# Fitting a minibinder to the helical face of a DUF721 protein

The site on this DUF721 domain-containing protein from Candidatus Koribacter versatilis posed a problem of mixed chemistry. Its helices presented a long run of hydrophobic side chains interspersed with charged and hydroxyl groups, and a binder had to cover the former without stranding the latter away from water.

Target sequence: MPPPEAPAFRCYNRFFARLEPVMEHVRQTLQQILVDAVRRAPAEDVPLLAWPLACGTAVSEKTRALAFENGELVVQVPDAAWRVQLLALAKEYLRHLSEITGGRVERLRFVLPGEMETR

The starting minibinder, 79 residues long: MSVEELEKEFNEISSEIKELKKEYGPRLMGNVKAIKTLFRLEGNVDRLEAKAMEELTEEEQEKAEKIIEGQNKIFAMIM

Modelled complex:
């Protein structure tokens, strides 16, 4: 896939934002524990609990899974810029959510604060 | 921060994990409240990692490696 990999190298020169190898091992260990724990949760809780695993710690700290119904997971995001950014990643999030939930999560919806409160 | 402060912070996280295991026992896996605590602790680990990378020298990071490896074994015990 990546035809000229060299331009990607020069683009970031960051360390791929990866922590030292031992900290990577810690992250992998915790992720495995959490995946196993979430899959054993009550069925109605699993899709909501899977969101932090699918989106990662940084995103999960700024968002909140609100509801799951009819294959759709509803996630509150802080603002419209966050919604645009997360929509661009939604396909990958859905792949992770589907893996964790055995295909139960089929769609994502991102809402702003207050969008669910106009009832 | 110092290596000693990093070790203290990780020991506090490990202590919380041990208390969690003691409180829930065999039902820790699948318990929603315990899972939410584990997510919070994961976030604390992420924050400590970022702080260590930013604030510790290369020599200090090498010393911290053994501390972090030891803590990972404690995390794995929950499994």
């Amino acid at each position: 896939m990546p035809p000229p990999e060299a331009p990607a190298f020069r683009c970031y020169n960051r360390f791929f934002a990866r922590l030292e190898p031992v900290m990577e091992h810690v992250r992998q260990t915790l992720q495995q524990i959490l995946v196993d724990a979430v899959r054993r949760a009550p069925a109605e809780d699993v899709p909501l609990l899977a969101w932090p695993l699918a989106c990662g710690t940084a995103v999960s700290e700024k968002t909140r899974a609100l509801a799951f119904e009819n294959g759709e997971l509803v996630v509150q995001v802080p603002d419209a810029a966050w919604r645009v950014q997360l929509l661009a990643l939604a396909k990958e999030y859905l792949r992770h959510l589907s893996e964790i939930t055995g295909g139960r999560v089929e769609r994502l919806r991102f809402v702003l604060p207050g969008e669910m409160e106009t009832r | 921060m110092s290596v000693e402060e990093l070790e203290k912070e990780f020991n506090e996280i490990s202590s919380e994990i041990k208390e969690l295991k003691k409180e829930y026992g065999p039902r820790l896996m699948g318990n929603v409240k315990a899972i939410k605590t584990l997510f919070r602790l994961e976030g604390n680990v992420d924050r400590l990692e970022a702080k260590a990378m930013e604030e510790l020298t290369e020599e200090e990071q090498e010393k911290a490696e053994k501390i972090i490896e030891g803590q990972n074994k404690i995390f794995a015990m929950i499994m």

All structures and binding effects here were predicted by computation, not measured. Each design added mutations to the working design, meaning the best binder up to that point.

## Leucine for Gln61, arginine for Phe75

With leucine in place of Gln61 and arginine in place of Phe75, both in helix 3, the binder badly underperformed the starting design in silico. Leu61 picked up target Leu19, but Arg75 lost the ring's packing against target Val26 and Leu30. Putting a charge beside that hydrophobic patch seemed the likelier culprit, although the mutations were not separated. Neither was kept.

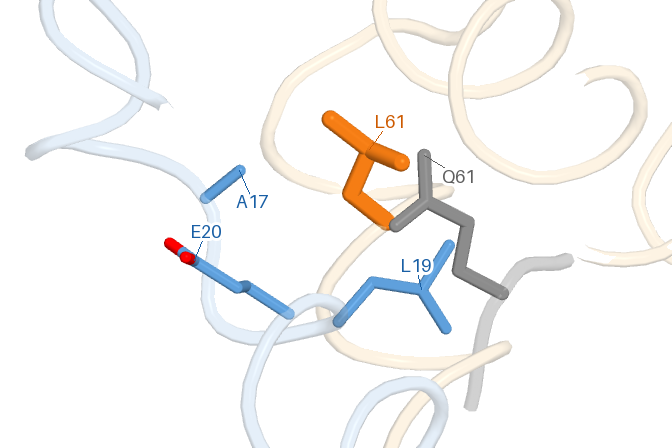
Leucine (orange) in place of Gln61 (gray), with target Ala17, Leu19 and Glu20 in blue. The close-ups each come from a single predicted structure, whose polar contacts are dashed; some don't hold up in repeat predictions, and the text doesn't count them.

## Arginine for Glu42

Arginine in place of Glu42, in helix 2, outperformed the starting design in silico. Like the glutamate, it lay against target Leu30 and Leu34, but it also hydrogen-bonded to target Thr57 and the backbone of Pro52. Its long aliphatic stem apparently covered the leucines while delivering the guanidinium to acceptors beyond them. This became the working design.

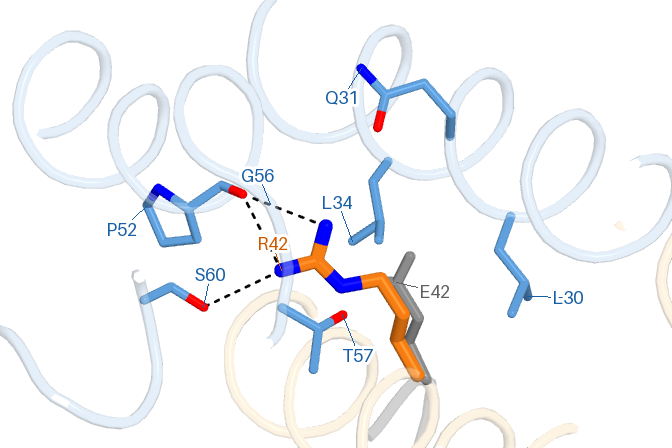
Arginine in place of Glu42, among target Leu30, Leu34, Pro52, Thr57 and Ser60.

## Leucine for Phe39, glycine for Gln61

Combining leucine in place of Phe39 with glycine in place of Gln61 gave a binder that outperformed the working design in silico. Leu39, in helix 2, kept target Leu34 and Pro52 but gave up Val38 and Leu53. Gln61 had by now settled against target Arg18 and Leu19, which glycine only grazed. Meanwhile binder Met53 gained target Phe15 and Phe16, and binder Leu56 also reached Phe15, so the benefit may have come from repacking nearby. Both mutations were carried forward.

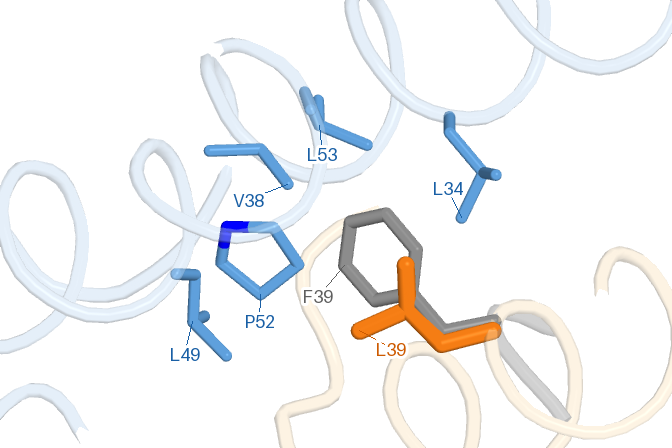
Leucine in place of Phe39, with target Leu34, Val38, Leu49, Pro52 and Leu53.

## Phenylalanine for Ala34, lysine for Gly61

The design with phenylalanine in place of Ala34 and lysine in place of Gly61 outperformed the working design in silico and replaced it. Lys61 rested against target Phe15, plausibly through its methylenes, while binder position 34 made no lasting contact before or after. Binder Leu38, Leu41 and Arg42 closed onto target Leu30, although binder Gly30 lost its backbone hydrogen bond to target Ala37. The credit could not be assigned to either mutation alone.

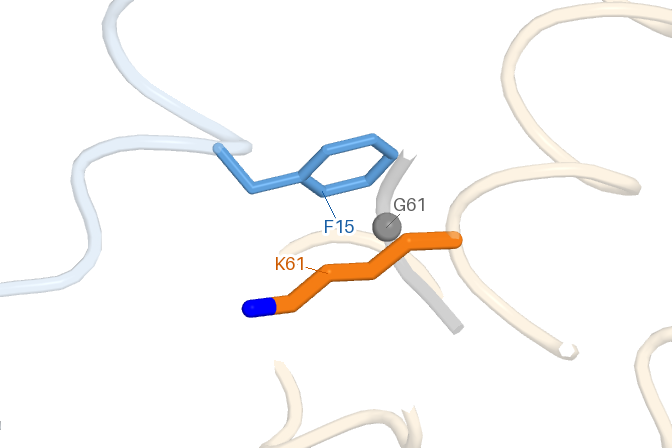
Lysine in place of Gly61 beside target Phe15, with the old binder superimposed on the new pose.

## Glutamate for Ala52, phenylalanine for Met53

Glutamate in place of Ala52 and phenylalanine in place of Met53, at the end of helix 2, left performance about level in silico. The alanine had touched target Phe15 and Met23 and made a backbone hydrogen bond to Asn13, none of which Glu52 retained. Phe53 also lost a backbone bond to target Asn13 but met Phe15 as well as Phe16, perhaps in compensation. The pair was not adopted.

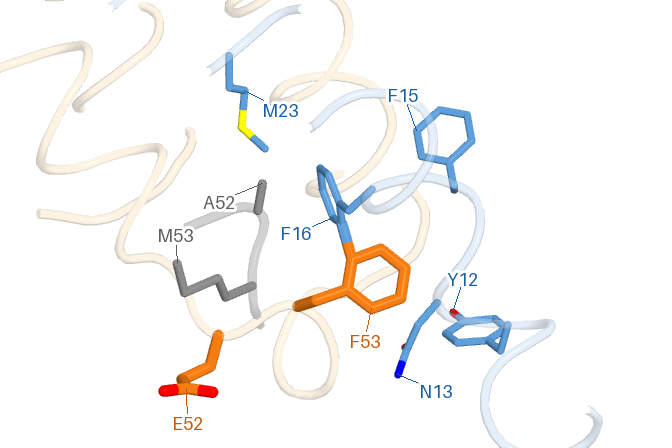
Phenylalanine in place of Met53 and glutamate in place of Ala52, with target Asn13, Phe15, Phe16 and Met23.

## Methionine for Glu65

Methionine in place of Glu65 roughly matched the working design in silico and was not kept. This helix 3 position stayed against target Leu19 and exchanged its salt bridge with target Arg18 for simple packing, suggesting that the charge pair was dispensable.

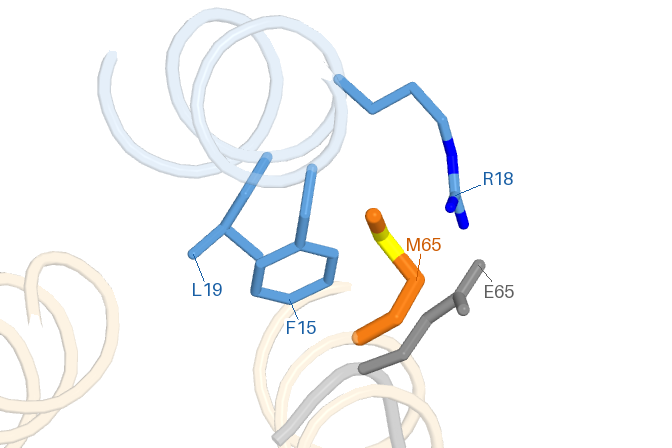
Methionine in place of Glu65, near target Phe15, Arg18 and Leu19.

## Lysine for Ala52, aspartate for Glu55

Little changed in silico with lysine in place of Ala52 and aspartate in place of Glu55, so the working design stood. Lys52 lost the alanine's contacts with target Asn13, Phe15 and Met23, and neither acid at loop position 55 engaged the target. The contacts did not explain why those losses cost so little.

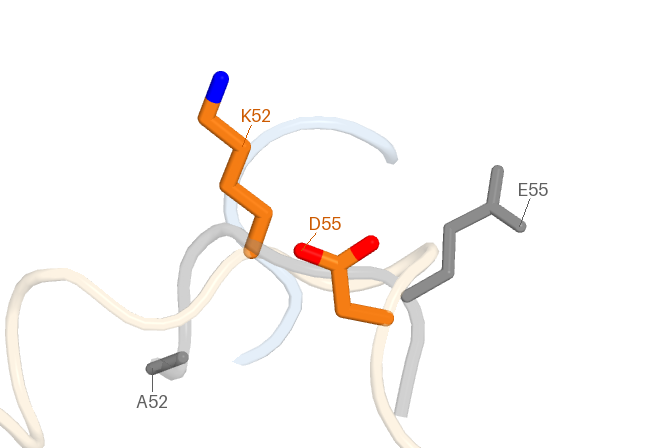
Lysine in place of Ala52 and aspartate in place of Glu55, with the old binder overlaid on the new pose and no target residue close enough to draw.

## Proline for Met29, methionine for Asn72

Proline in place of Met29, together with methionine in place of Asn72, performed on a par with the working design in silico. The loop residue traded target Asp36 and Ala37 for Arg40. In helix 3, Met72 kept target Val26 and added Val22, which binder Ile68 lost. Packing seemed largely to have been redistributed, and neither mutation was retained.

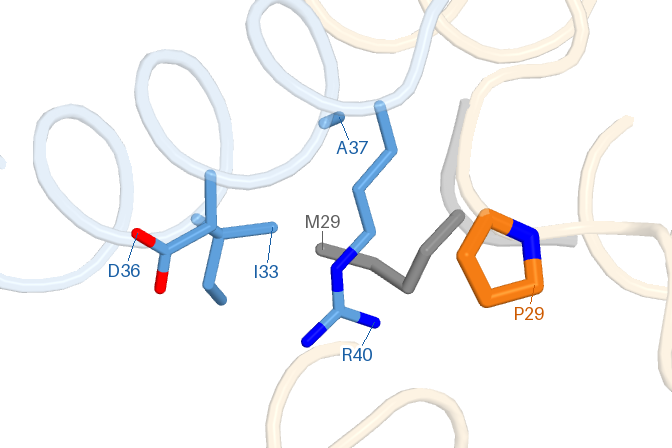
Proline in place of Met29, with target Ile33, Asp36, Ala37 and Arg40.

## Arginine for Ile35, glutamate for Leu41

Carrying arginine in place of Ile35 and glutamate in place of Leu41, the next design underperformed the working design in silico by a wide margin and was discarded. Ile35 had nestled among target Ala37, Val38 and Leu49, whereas arginine held only Leu49. Glu41 lost the leucine's contact with target Leu30. Both mutations put charge into hydrophobic packing along helix 2, so either could have done the damage.

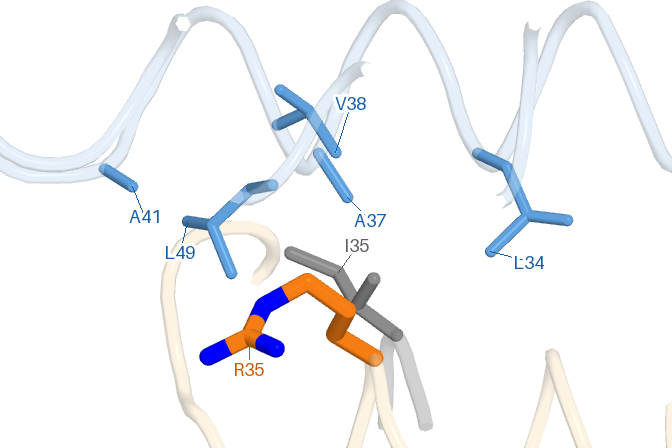
Arginine in place of Ile35, with target Leu34, Ala37, Val38, Ala41 and Leu49.

## Phenylalanine for Leu39

Restoring phenylalanine in place of Leu39 made no appreciable difference in silico, and leucine stayed. The ring regained target Val38 and Leu53, but covering Leu34 and Pro52 apparently sufficed. This hinted that the earlier gain from Leu39 and Gly61 owed more to the glycine, though the background had since changed.

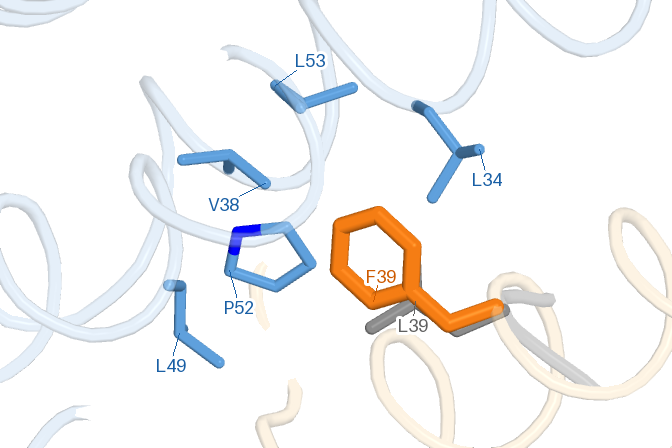
Phenylalanine in place of Leu39, with target Leu34, Val38, Leu49, Pro52 and Leu53.

## Leucine for Ile68

Leucine in place of Ile68 ran about even with the working design in silico and was not taken up. Both isomers lay against target Leu19, Val22 and Met23, so the position of the branch seemed to matter little at this point on helix 3.

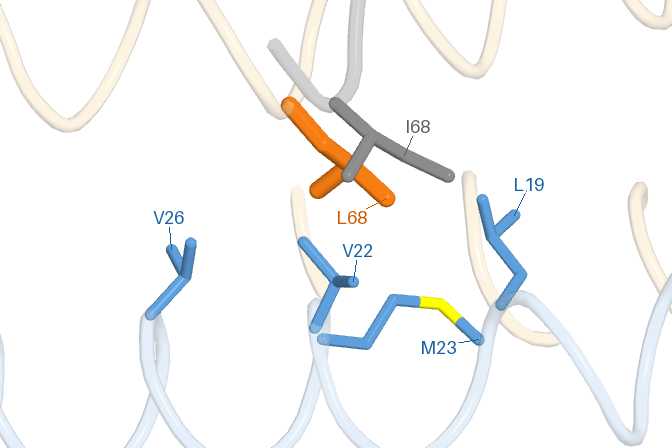
Leucine in place of Ile68, with target Leu19, Val22, Met23 and Val26.

## Threonine for Leu41, arginine for Gln71

With threonine in place of Leu41 and arginine in place of Gln71, the binder underperformed the working design in silico, and both were dropped. Thr41 still touched target Leu30, while Arg71, like the glutamine, only brushed the target. Binder Arg42 also lost its packing against target Leu34. A smaller, more polar residue may have covered Leu30 less well, but a cost from Arg71 could not be excluded.

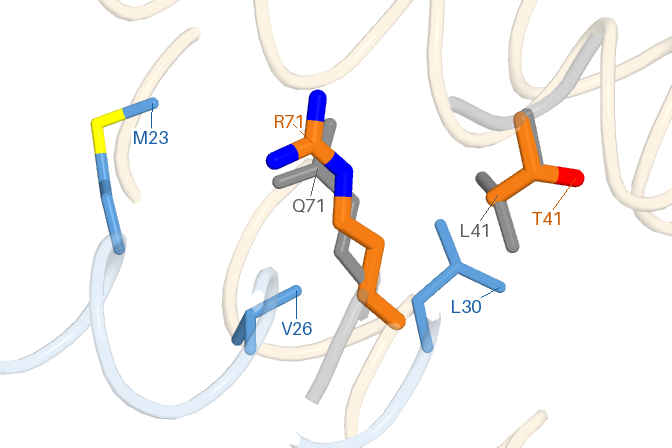
Threonine in place of Leu41 and arginine in place of Gln71, with target Met23, Val26 and Leu30.

## Tyrosine for Met29, serine for Gly43

Tyrosine in place of Met29 and serine in place of Gly43 produced a near tie with the working design in silico. Tyr29 added target Ile33 and Arg40 to the methionine's contacts, and Ser43 hydrogen-bonded to target Glu61, which glycine had scarcely reached. These additions may have been too exposed to water to count for much. The working design was unchanged.

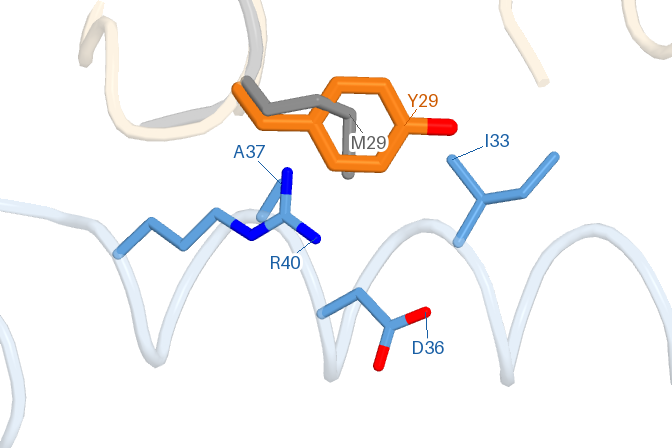
Tyrosine in place of Met29, with target Ile33, Asp36, Ala37 and Arg40.

## Leucine for Glu49, aspartate for Glu54

The result in silico was essentially neutral for leucine in place of Glu49 with aspartate in place of Glu54, and neither was kept. Leu49 preserved the packing against target Phe16 and Met23 but forfeited the salt bridge to Arg27, while loop residue 54 remained at the fringe. New packing by binder Val45 and Leu48 may have offset the loss.

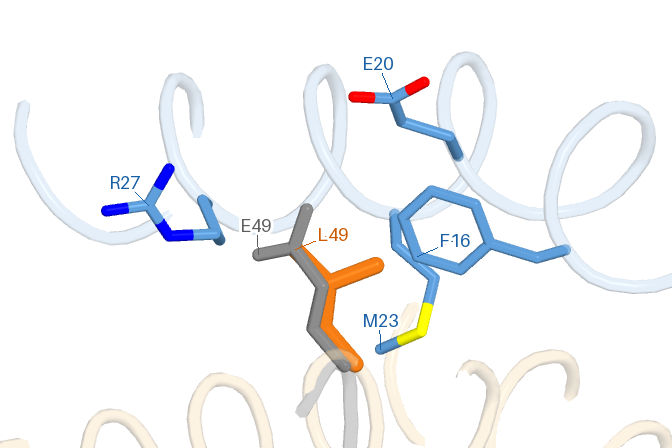
Leucine in place of Glu49, with target Phe16, Glu20, Met23 and Arg27.

## Leucine for Ser2

Leucine in place of Ser2 was comparable to the working design in silico and was set aside. Neither residue, near the binder's amino terminus, made persistent contact with the target.

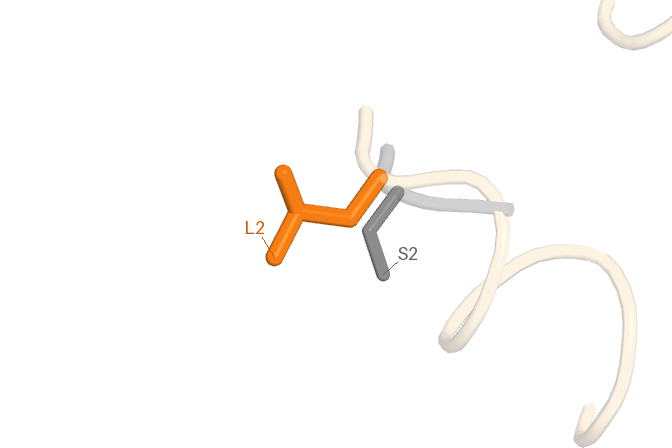
Leucine in place of Ser2, with no target residue near enough to show.

## Methionine for Ile35, arginine for Ala52

Methionine in place of Ile35, paired with arginine in place of Ala52, underperformed the working design in silico and was not retained. Met35 kept target Val38 and Leu49 but shifted from Ala37 toward Leu34 and Leu53, and binder Val32 and Leu38 each lost some packing. Arg52 shed the alanine's contacts. Because glutamate and lysine had done likewise without an overall penalty, suspicion fell more on the methionine, though it was not tested alone.

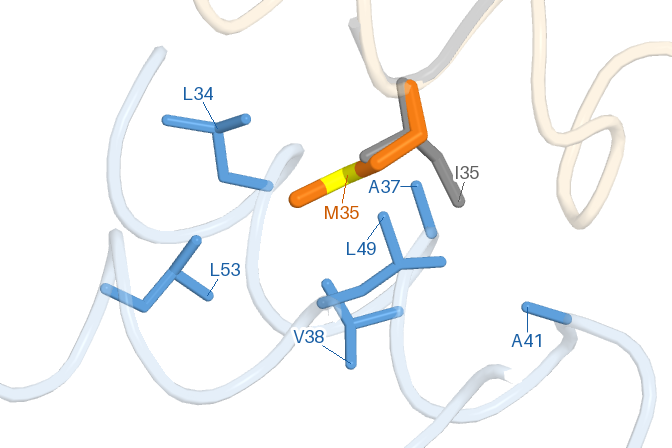
Methionine in place of Ile35, with target Leu34, Ala37, Val38, Leu49 and Leu53.

## Lysine for Met53, tyrosine for Gln71

A design with lysine in place of Met53 and tyrosine in place of Gln71 held roughly level in silico and did not displace the working design. Lys53 reproduced methionine's packing against target Phe16 and its backbone hydrogen bond to Asn13. Tyr71 reached target Val26 more fully than glutamine had, but packing lost elsewhere may have cancelled any benefit.

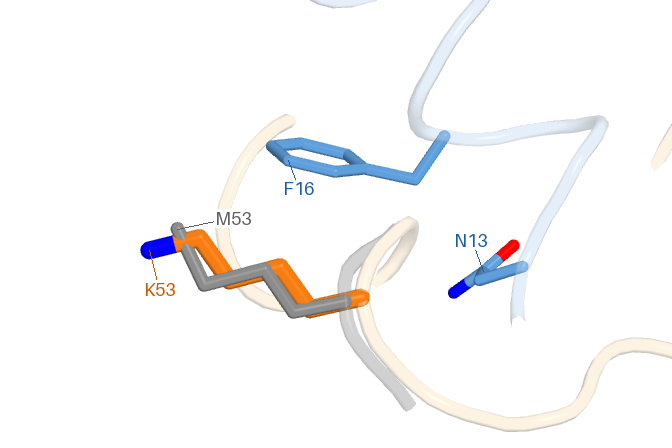
Lysine in place of Met53, beside target Asn13 and Phe16.

## The resulting binder and what the target favored

The best design overall was the fourth, which far outperformed the start in silico and had a confidently predicted interface. It carried phenylalanine in place of Ala34, leucine in place of Phe39, arginine in place of Glu42 and lysine in place of Gln61.

Final sequence: MSVEELEKEFNEISSEIKELKKEYGPRLMGNVKFIKTLLRLRGNVDRLEAKAMEELTEEEKEKAEKIIEGQNKIFAMIM

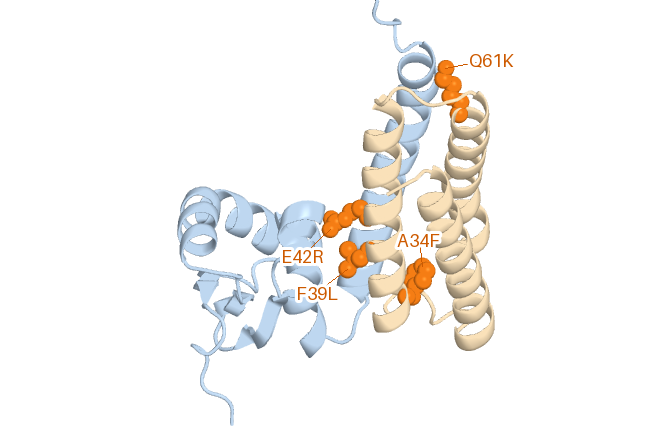
The final complex, with the target in pale blue, the binder in pale orange and the side chains that differ from the start as orange spheres.

The predictions favored a hydrophobic stripe with polar partners along its edge. Binder Ile35 covered target Ala37, Val38 and Leu49, while binder Leu38, Leu41 and Phe75 surrounded target Leu30. Arginine at binder position 42, the only mutation shown to help by itself, joined that packing to hydrogen bonds with target Thr57, Ser60 and the Pro52 backbone. Leucine or phenylalanine served at binder position 39, and isoleucine or leucine at 68. Packing around target Phe15, including that of binder Lys61, accompanied the other gains.

The salt bridges from binder Glu49 and Glu65 could each be exchanged for hydrophobic contact, and extra contacts at binder positions 29, 43 and 71 brought no predicted advantage. Although the evidence came from paired mutations, the predictions favored keeping isoleucine at 35, leucine at 41 and phenylalanine at 75, and above all avoiding charge at those three binder positions.